Student: Which surface of the pyocin activator protein PrtN does this nanobody cover? Here are the sequences.

Target: MSAESSNAIDSEIPLGRLASIRARYGELLDLEQLADFYRYPSVHAVRKAHQRGTLPVKLHRFPRKTGFYAKAEDVAKSVDDMIDV

Starting nanobody: QVQLVESGGGLVQTGDSLRLSCAASGRTSSILLLGWFRQAPGKERELVAAISRFSDVTYYADFAKGRFTISRDNAKNMLYLRMSSLKPEDTAVYYCAALRRMEGDYRESDFDYWGQGTQVTVSS

Backbone model:
Amino acid sequence: MSAESSNAIDSEIPLGRLASIRARYGELLDLEQLADFYRYPSVHAVRKAHQRGTLPVKLHRFPRKTGFYAKAEDVAKSVDDMIDV
Amino acid sequence: QVQLVESGGGLVQTGDSLRLSCAASGRTSSILLLGWFRQAPGKERELVAAISRFSDVTYYADFAKGRFTISRDNAKNMLYLRMSSLKPEDTAVYYCAALRRMEGDYRESDFDYWGQGTQVTVSS
């Protein structure tokens, strides 16, 4: 599954990182989805990381919505930063 | 992979203000948290303040609250510590440090990269 020399036999064009995240989670990820994506052991671990400032994405709180969310585009960008070592 | 270089230290008098800077270079995009530590002679290195690269989260040690301000400029890869109302007990080597691990906390051992330090001396 890649855009160029991937398995063209399947004839599917693989989604980009952002597109894949949007397809799975939508435009916004809640704390449970962030725990799933980043493989935190729990929502509590995500909340602790946020409180410490070590969560690799900004959290937003929207008016009239309960809870915190991250933008799919920011989650996608964070992976690029983690891979580039 | 990440290099940190502090500047702005020096000899000042009690009551003075001083601004420390830390220039980060290399693969700085992996940094999650930036911090200042200090070590006075004969003492353990202790956290002064920390700031997230991605949120407004900041942390201050009790002795720093109200006197010190940490800030950052991600575009310039700079970290700053503005110190005011300086006291002789603030005399120490100040270190810039960076943390890249998502499971990290504010302990010295959680910070992956360190500068060489800048001396701050506060005379009476």

Tutor: It covers the end of a helix and the loop that follows, around the target's R52, G53, T54 and P56, and reaches across to Y38, Y40, D81 and M82. Numbering runs sequentially along each chain, with no antibody scheme. All structures and outcomes here are computed, and none has been tested in the laboratory.

Student: Would Y106H, in the nanobody's CDR3, disrupt binding?

Tutor: Yes, predicted binding is weaker. The tyrosine lies against the target's R52 and hydrogen bonds to its backbone. With histidine, the nanobody has no reliable placement. The shorter side chain may be unable to reach that backbone.

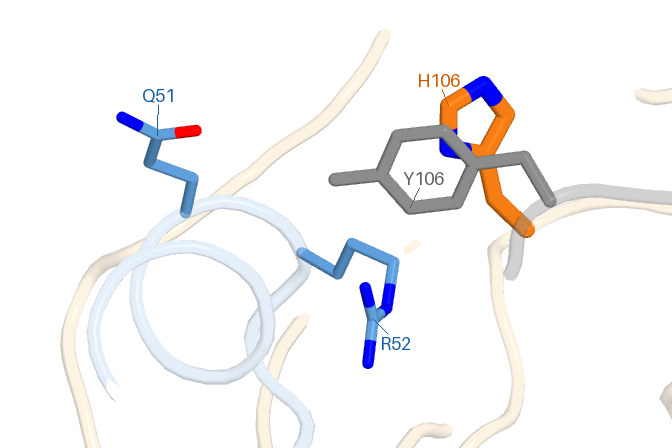
Y106H beside the target's Q51 and R52, with the old side chain gray, the new one orange and target residues blue. Here and below, any dashes link polar atoms that lie close in one sampled model; the text goes by what most predictions agree on, which may be fewer bonds.

Student: Good or bad for binding: Y106F?

Tutor: Bad, by the prediction, and the binding position is again uncertain. Phenylalanine keeps the ring but lacks the hydroxyl, which suggests that the hydrogen bond to the target's R52 matters.

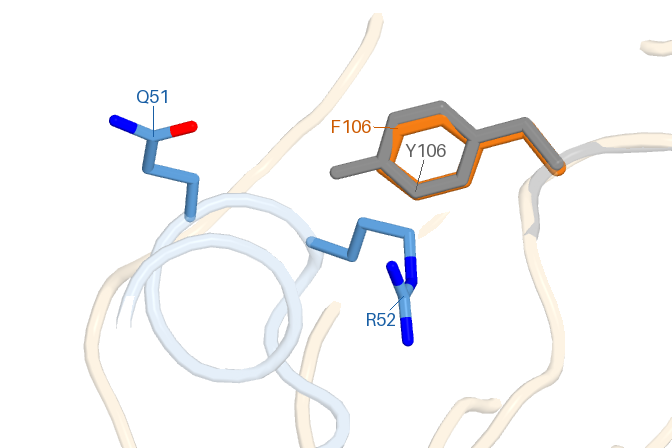
Y106F beside the target's Q51 and R52.

Student: Would you keep the S52R variant, in CDR2, or drop it?

Tutor: Drop it; predicted binding suffers badly. The nanobody's S52 sits against the target's G53 and hydrogen bonds to its backbone. Arginine yields no dependable complex. Glycine lets a partner come very close, probably leaving too little room for a long side chain.

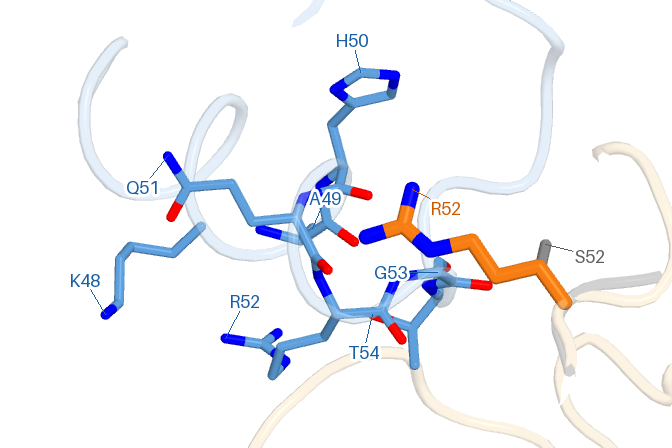
S52R overlaid on the earlier pose, near the target's R52, G53 and T54.

Student: Would L32Y, in CDR1, disrupt binding?

Tutor: Yes, severely, in the prediction. The leucine rests on the target's T54 and P56, whose methyl group and ring suit a nonpolar partner. Tyrosine leaves the docking unresolved, perhaps because its rigid ring fits that spot poorly.

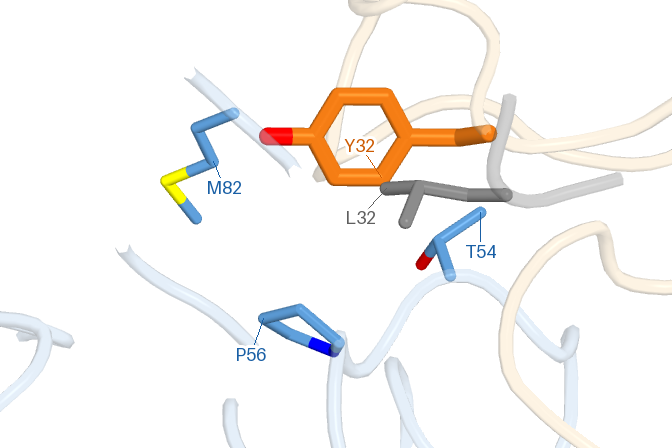
L32Y with the target's T54, P56 and M82.

Student: Good or bad: L33Y together with V57A?

Tutor: Very bad for predicted binding. The nanobody's L33 covers the target's G53 and T54, and its V57, in CDR2, also meets G53. The variant finds no convincing placement. Tyrosine might crowd the loop or alanine might leave a gap, but the effects can't be separated.

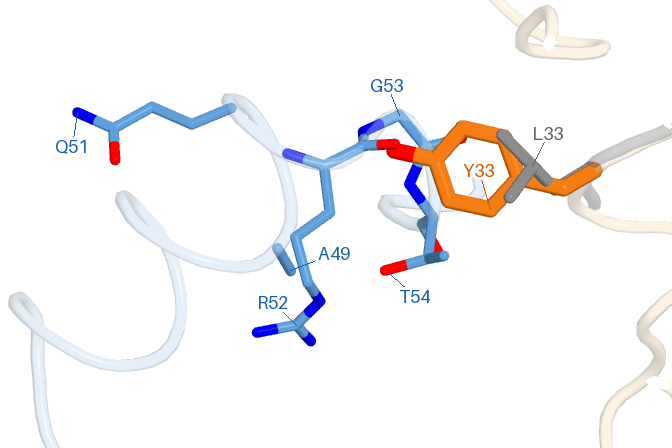
L33Y overlaid on the earlier pose, near the target's R52, G53 and T54.

Student: Keep or drop S30I with S52T?

Tutor: Drop it; computed binding falls sharply, and the arrangement is uncertain. In CDR1, S30 only grazes the target's D81. At the nanobody's position 52, threonine retains a hydroxyl but adds a methyl where space by the target's G53 seems tight. Either mutation could be responsible.

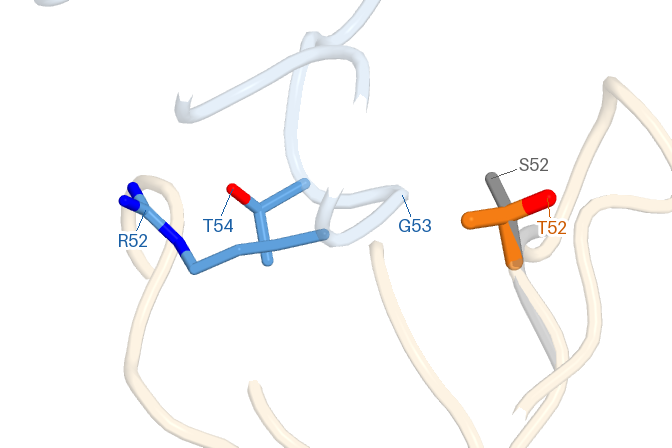
S52T overlaid on the earlier pose, near the target's R52, G53 and T54.

Student: Would G104T, in CDR3, disrupt binding?

Tutor: Yes, the predicted loss is large. The glycine's backbone hydrogen bonds to the target's R52, whereas threonine gives no trustworthy complex. Glycine can adopt backbone angles that a branched residue resists, and this loop may depend on that freedom.

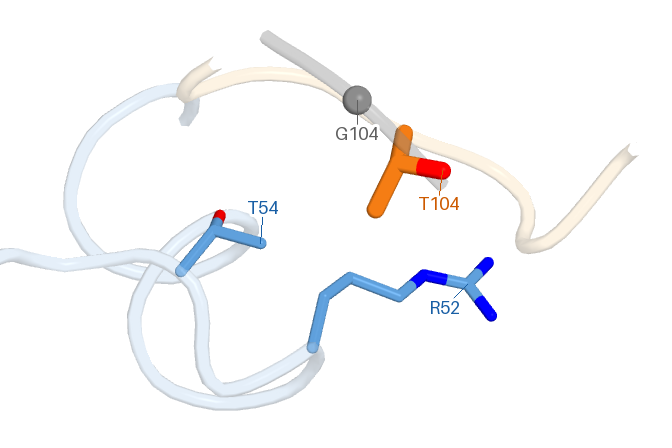
G104T beside the target's R52 and T54.

Student: Is R101I, also in CDR3, good or bad?

Tutor: Very bad, as modelled, with no clear binding position. The arginine merely brushes the target's T54, so its contacts don't explain the loss. It might support the shape of CDR3.

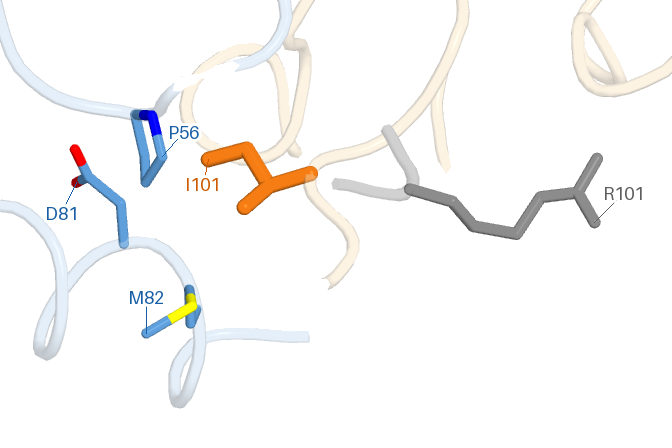
R101I overlaid on the earlier pose, with the target's P56, D81 and M82.

Student: Would you keep S52Y?

Tutor: No, expected binding is far weaker. Serine's close fit and hydrogen bond at the target's G53 give way to an undetermined pose. As with arginine, bulk is the likely problem.

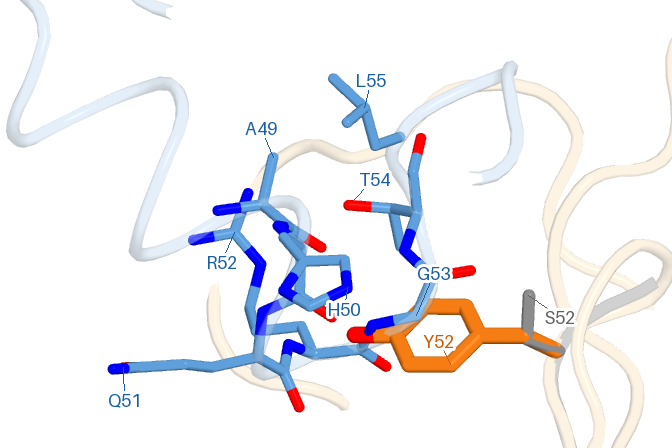
S52Y overlaid on the earlier pose, along the target's A49 to L55.

Student: Would L33E disrupt binding?

Tutor: Yes, it is predicted to do serious harm, and the nanobody no longer settles anywhere convincingly. Leucine gives the target's G53 and T54 a nonpolar cover. Glutamate would probably bury a charge there without a good partner, even with the target's R52 in the neighborhood.

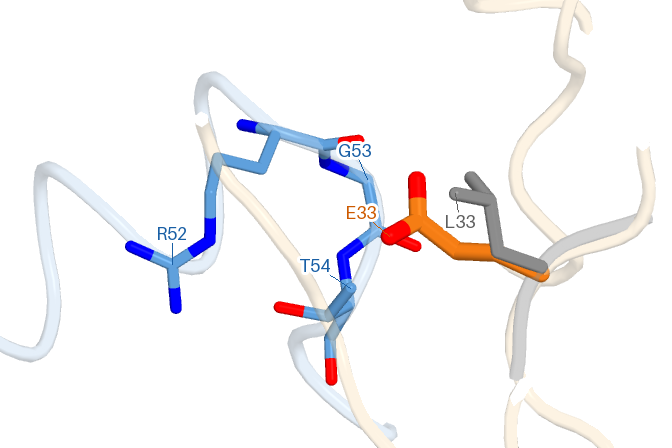
L33E overlaid on the earlier pose, near the target's R52, G53 and T54.

Student: Good or bad: L32G?

Tutor: Very bad in the prediction, and the placement is doubtful. Glycine removes the side chain that covers the target's T54 and P56, and may loosen CDR1 too. Since tyrosine also fares poorly, a medium-sized nonpolar residue seems to fit best.

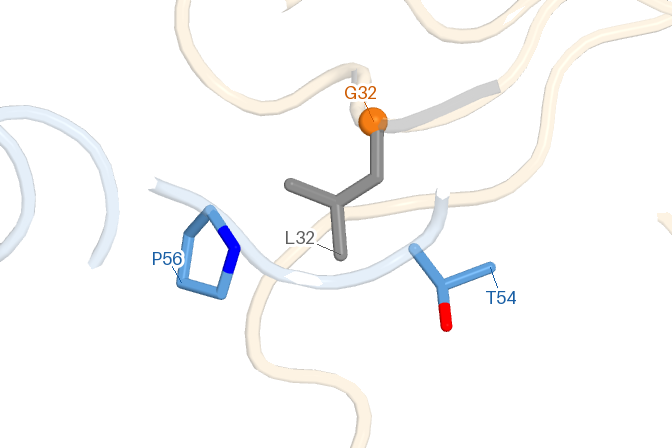
L32G overlaid on the earlier pose, with the target's T54 and P56.

Student: Keep or drop L32R with L99F?

Tutor: Drop it; modelled binding suffers greatly, with no credible docking. Arginine replaces the leucine over the target's T54 and P56 with a charged group, while phenylalanine enlarges a CDR3 residue that hardly reaches T54. Losing L32 hurts elsewhere, but L99F may contribute. The starting design remains the current lead.

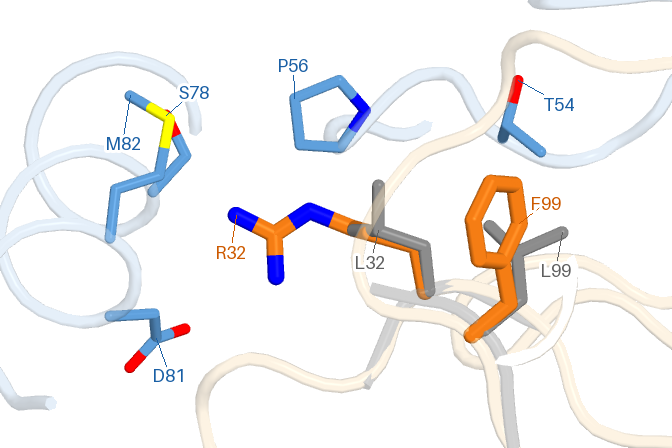
L32R and L99F overlaid on the earlier pose, with the target's T54, P56, D81 and M82.

Student: Would S52A with S55N, both in CDR2, disrupt binding?

Tutor: No, the pair enhances predicted binding and becomes the current lead. Alanine gives up serine's hydrogen bond but stays against the target's G53. The nanobody's S55 only skims G53, whereas N55 contacts the target's H50 and hydrogen bonds to the backbone of its V57 and L59. The nanobody's F54 also gains contact with the target's V57.

An amide can both donate and accept hydrogen bonds, which suits exposed backbone. That plausibly drives the gain, though neither mutation is tested alone.

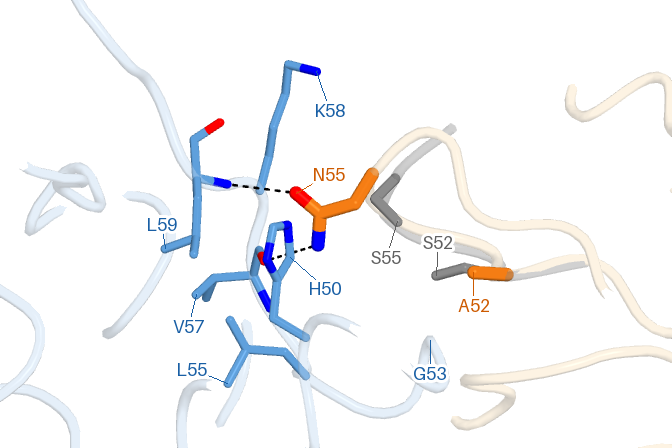
S55N and S52A with the target's H50, G53, V57 and L59.

Student: Good or bad: S29R, in CDR1?

Tutor: Good, according to the prediction, so it joins the current lead. Serine simply touches the target's D81. Arginine reaches both D81 and D84 and forms salt bridges with them. It also comes close to the target's positive K77, but attraction to the acidic pair apparently outweighs that repulsion.

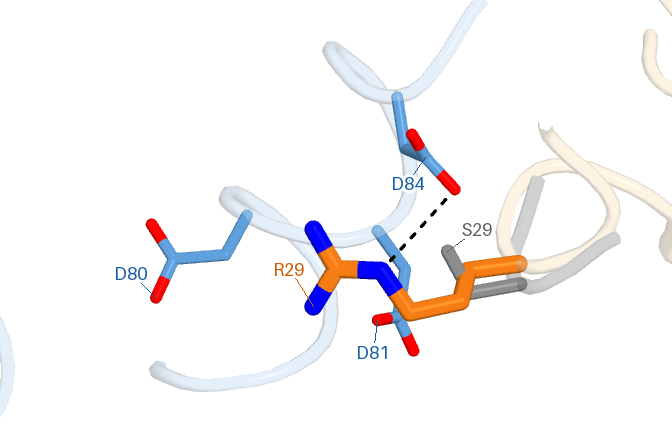
S29R with the target's D80, D81 and D84.

Student: Would you keep L33R combined with Y106H?

Tutor: Drop it; predicted binding is far below the current lead's. The nanobody's L33 lies against the target's G53, while R33 instead contacts the target's R52 and hydrogen bonds to its backbone. Y106 makes those same kinds of contact with R52, but H106 has no lasting hold on the target. The new bond evidently doesn't make up for the losses. Y106H is harmful alone in the starting design, so arginine's share is unclear.

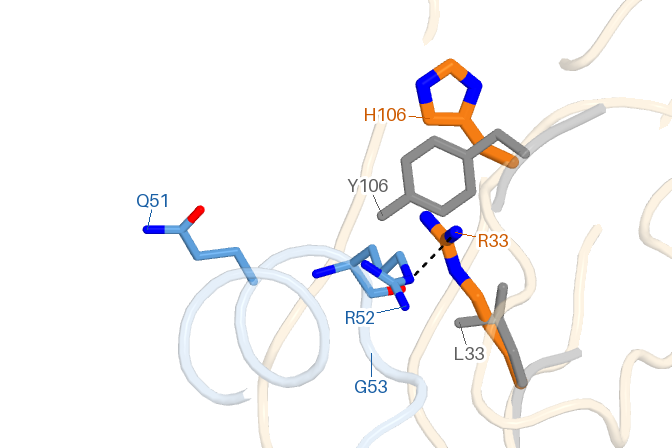
L33R and Y106H with the target's Q51, R52 and G53.

Student: Would R27M with T28R, in CDR1, disrupt binding?

Tutor: Yes, computed binding drops steeply and the pose becomes unreliable. In the current lead, R27 lies against the target's D84 and V85 and forms a salt bridge with D84, which T28 only just reaches. Methionine cannot make that bridge, and an arginine one position along may point the wrong way, although the two effects aren't isolated.

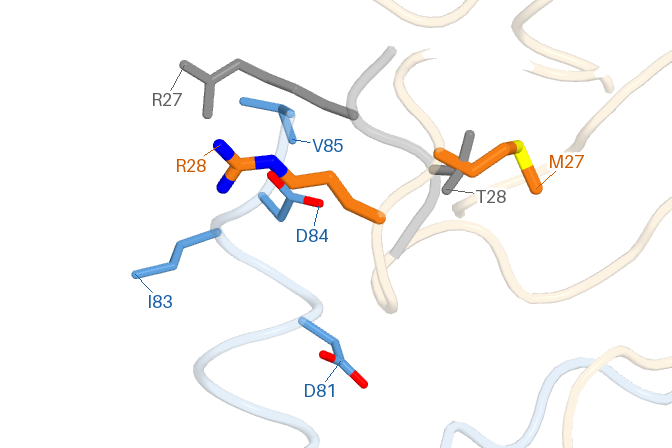
R27M and T28R overlaid on the earlier pose, with the target's D81, D84 and V85.

Student: Good or bad: V57I in the nanobody?

Tutor: Good; predicted binding improves, and this becomes the current lead. Valine and isoleucine both rest against the target's G53, so no new partner explains the gain. The extra carbon may fill the space more snugly.

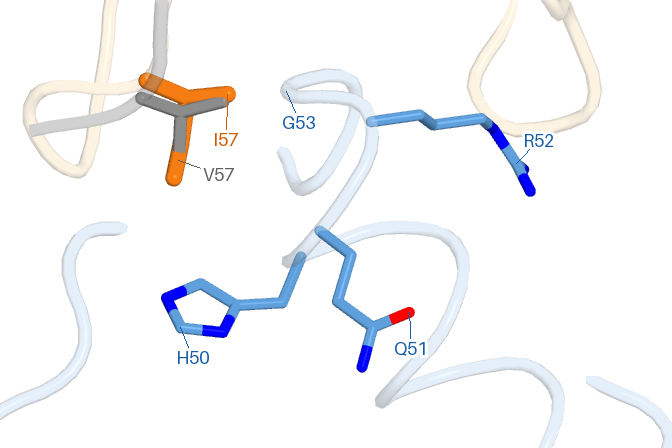
V57I with the target's H50, Q51, R52 and G53.

Student: Keep or drop F54H, in CDR2, with R100V, in CDR3?

Tutor: Drop it; expected binding is much weaker. F54 spans the target's P56, V57 and K58, while the smaller, more polar histidine retains only P56. R100 lightly touches the target's V85, and valine makes no consistent contact. CDR1 loosens as well: R27 loses the target's V85, and R29 loses its contact and salt bridge with D84. Either mutation could lie behind this wider change.

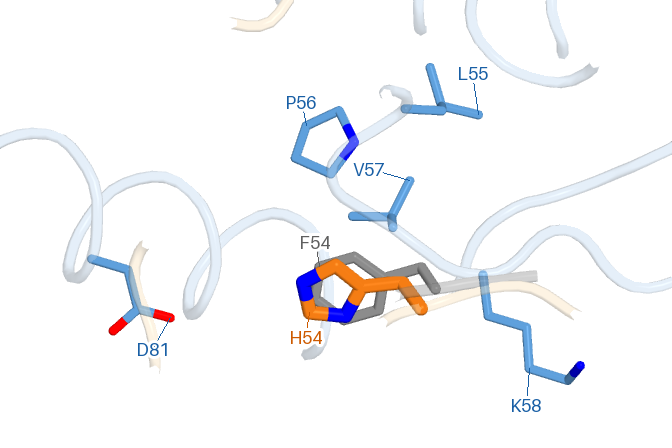
F54H with the target's P56, V57 and K58.

Student: Which design is best overall?

Tutor: The one carrying S29R, S52A, S55N and V57I. It is predicted to bind far better than the start, with a confidently modelled interface.

Final nanobody: QVQLVESGGGLVQTGDSLRLSCAASGRTRSILLLGWFRQAPGKERELVAAIARFNDITYYADFAKGRFTISRDNAKNMLYLRMSSLKPEDTAVYYCAALRRMEGDYRESDFDYWGQGTQVTVSS

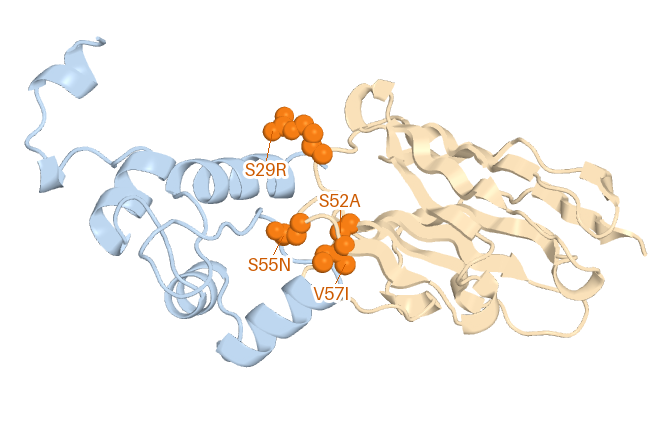
The whole final complex, with the target pale blue, the nanobody pale orange and the side chains that differ from the start as orange spheres.

Student: So what does this target want from a binder?

Tutor: The predictions favor a close, largely nonpolar cover over the target's G53, T54 and P56. On the nanobody, that means leucines at 32 and 33, a small residue at 52, phenylalanine at 54 and isoleucine at 57. The nanobody's M102 also nestles among the target's Y38, Y40, P56 and M82, though no variant tests it.

Around that cover, they favor hydrogen bonds: N55 to the backbone of the target's V57 and L59, Y106 to the backbone of its R52, and G104's own backbone to R52. At the target's acidic D81 and D84, they favor arginines at nanobody positions 27 and 29, joined by the untested R53.

They disfavor bulk at the nanobody's position 52, a much larger or smaller residue at 32, a negative charge at 33, and replacing G104 or Y106. They also favor leaving R101 in place, however little of the target it touches.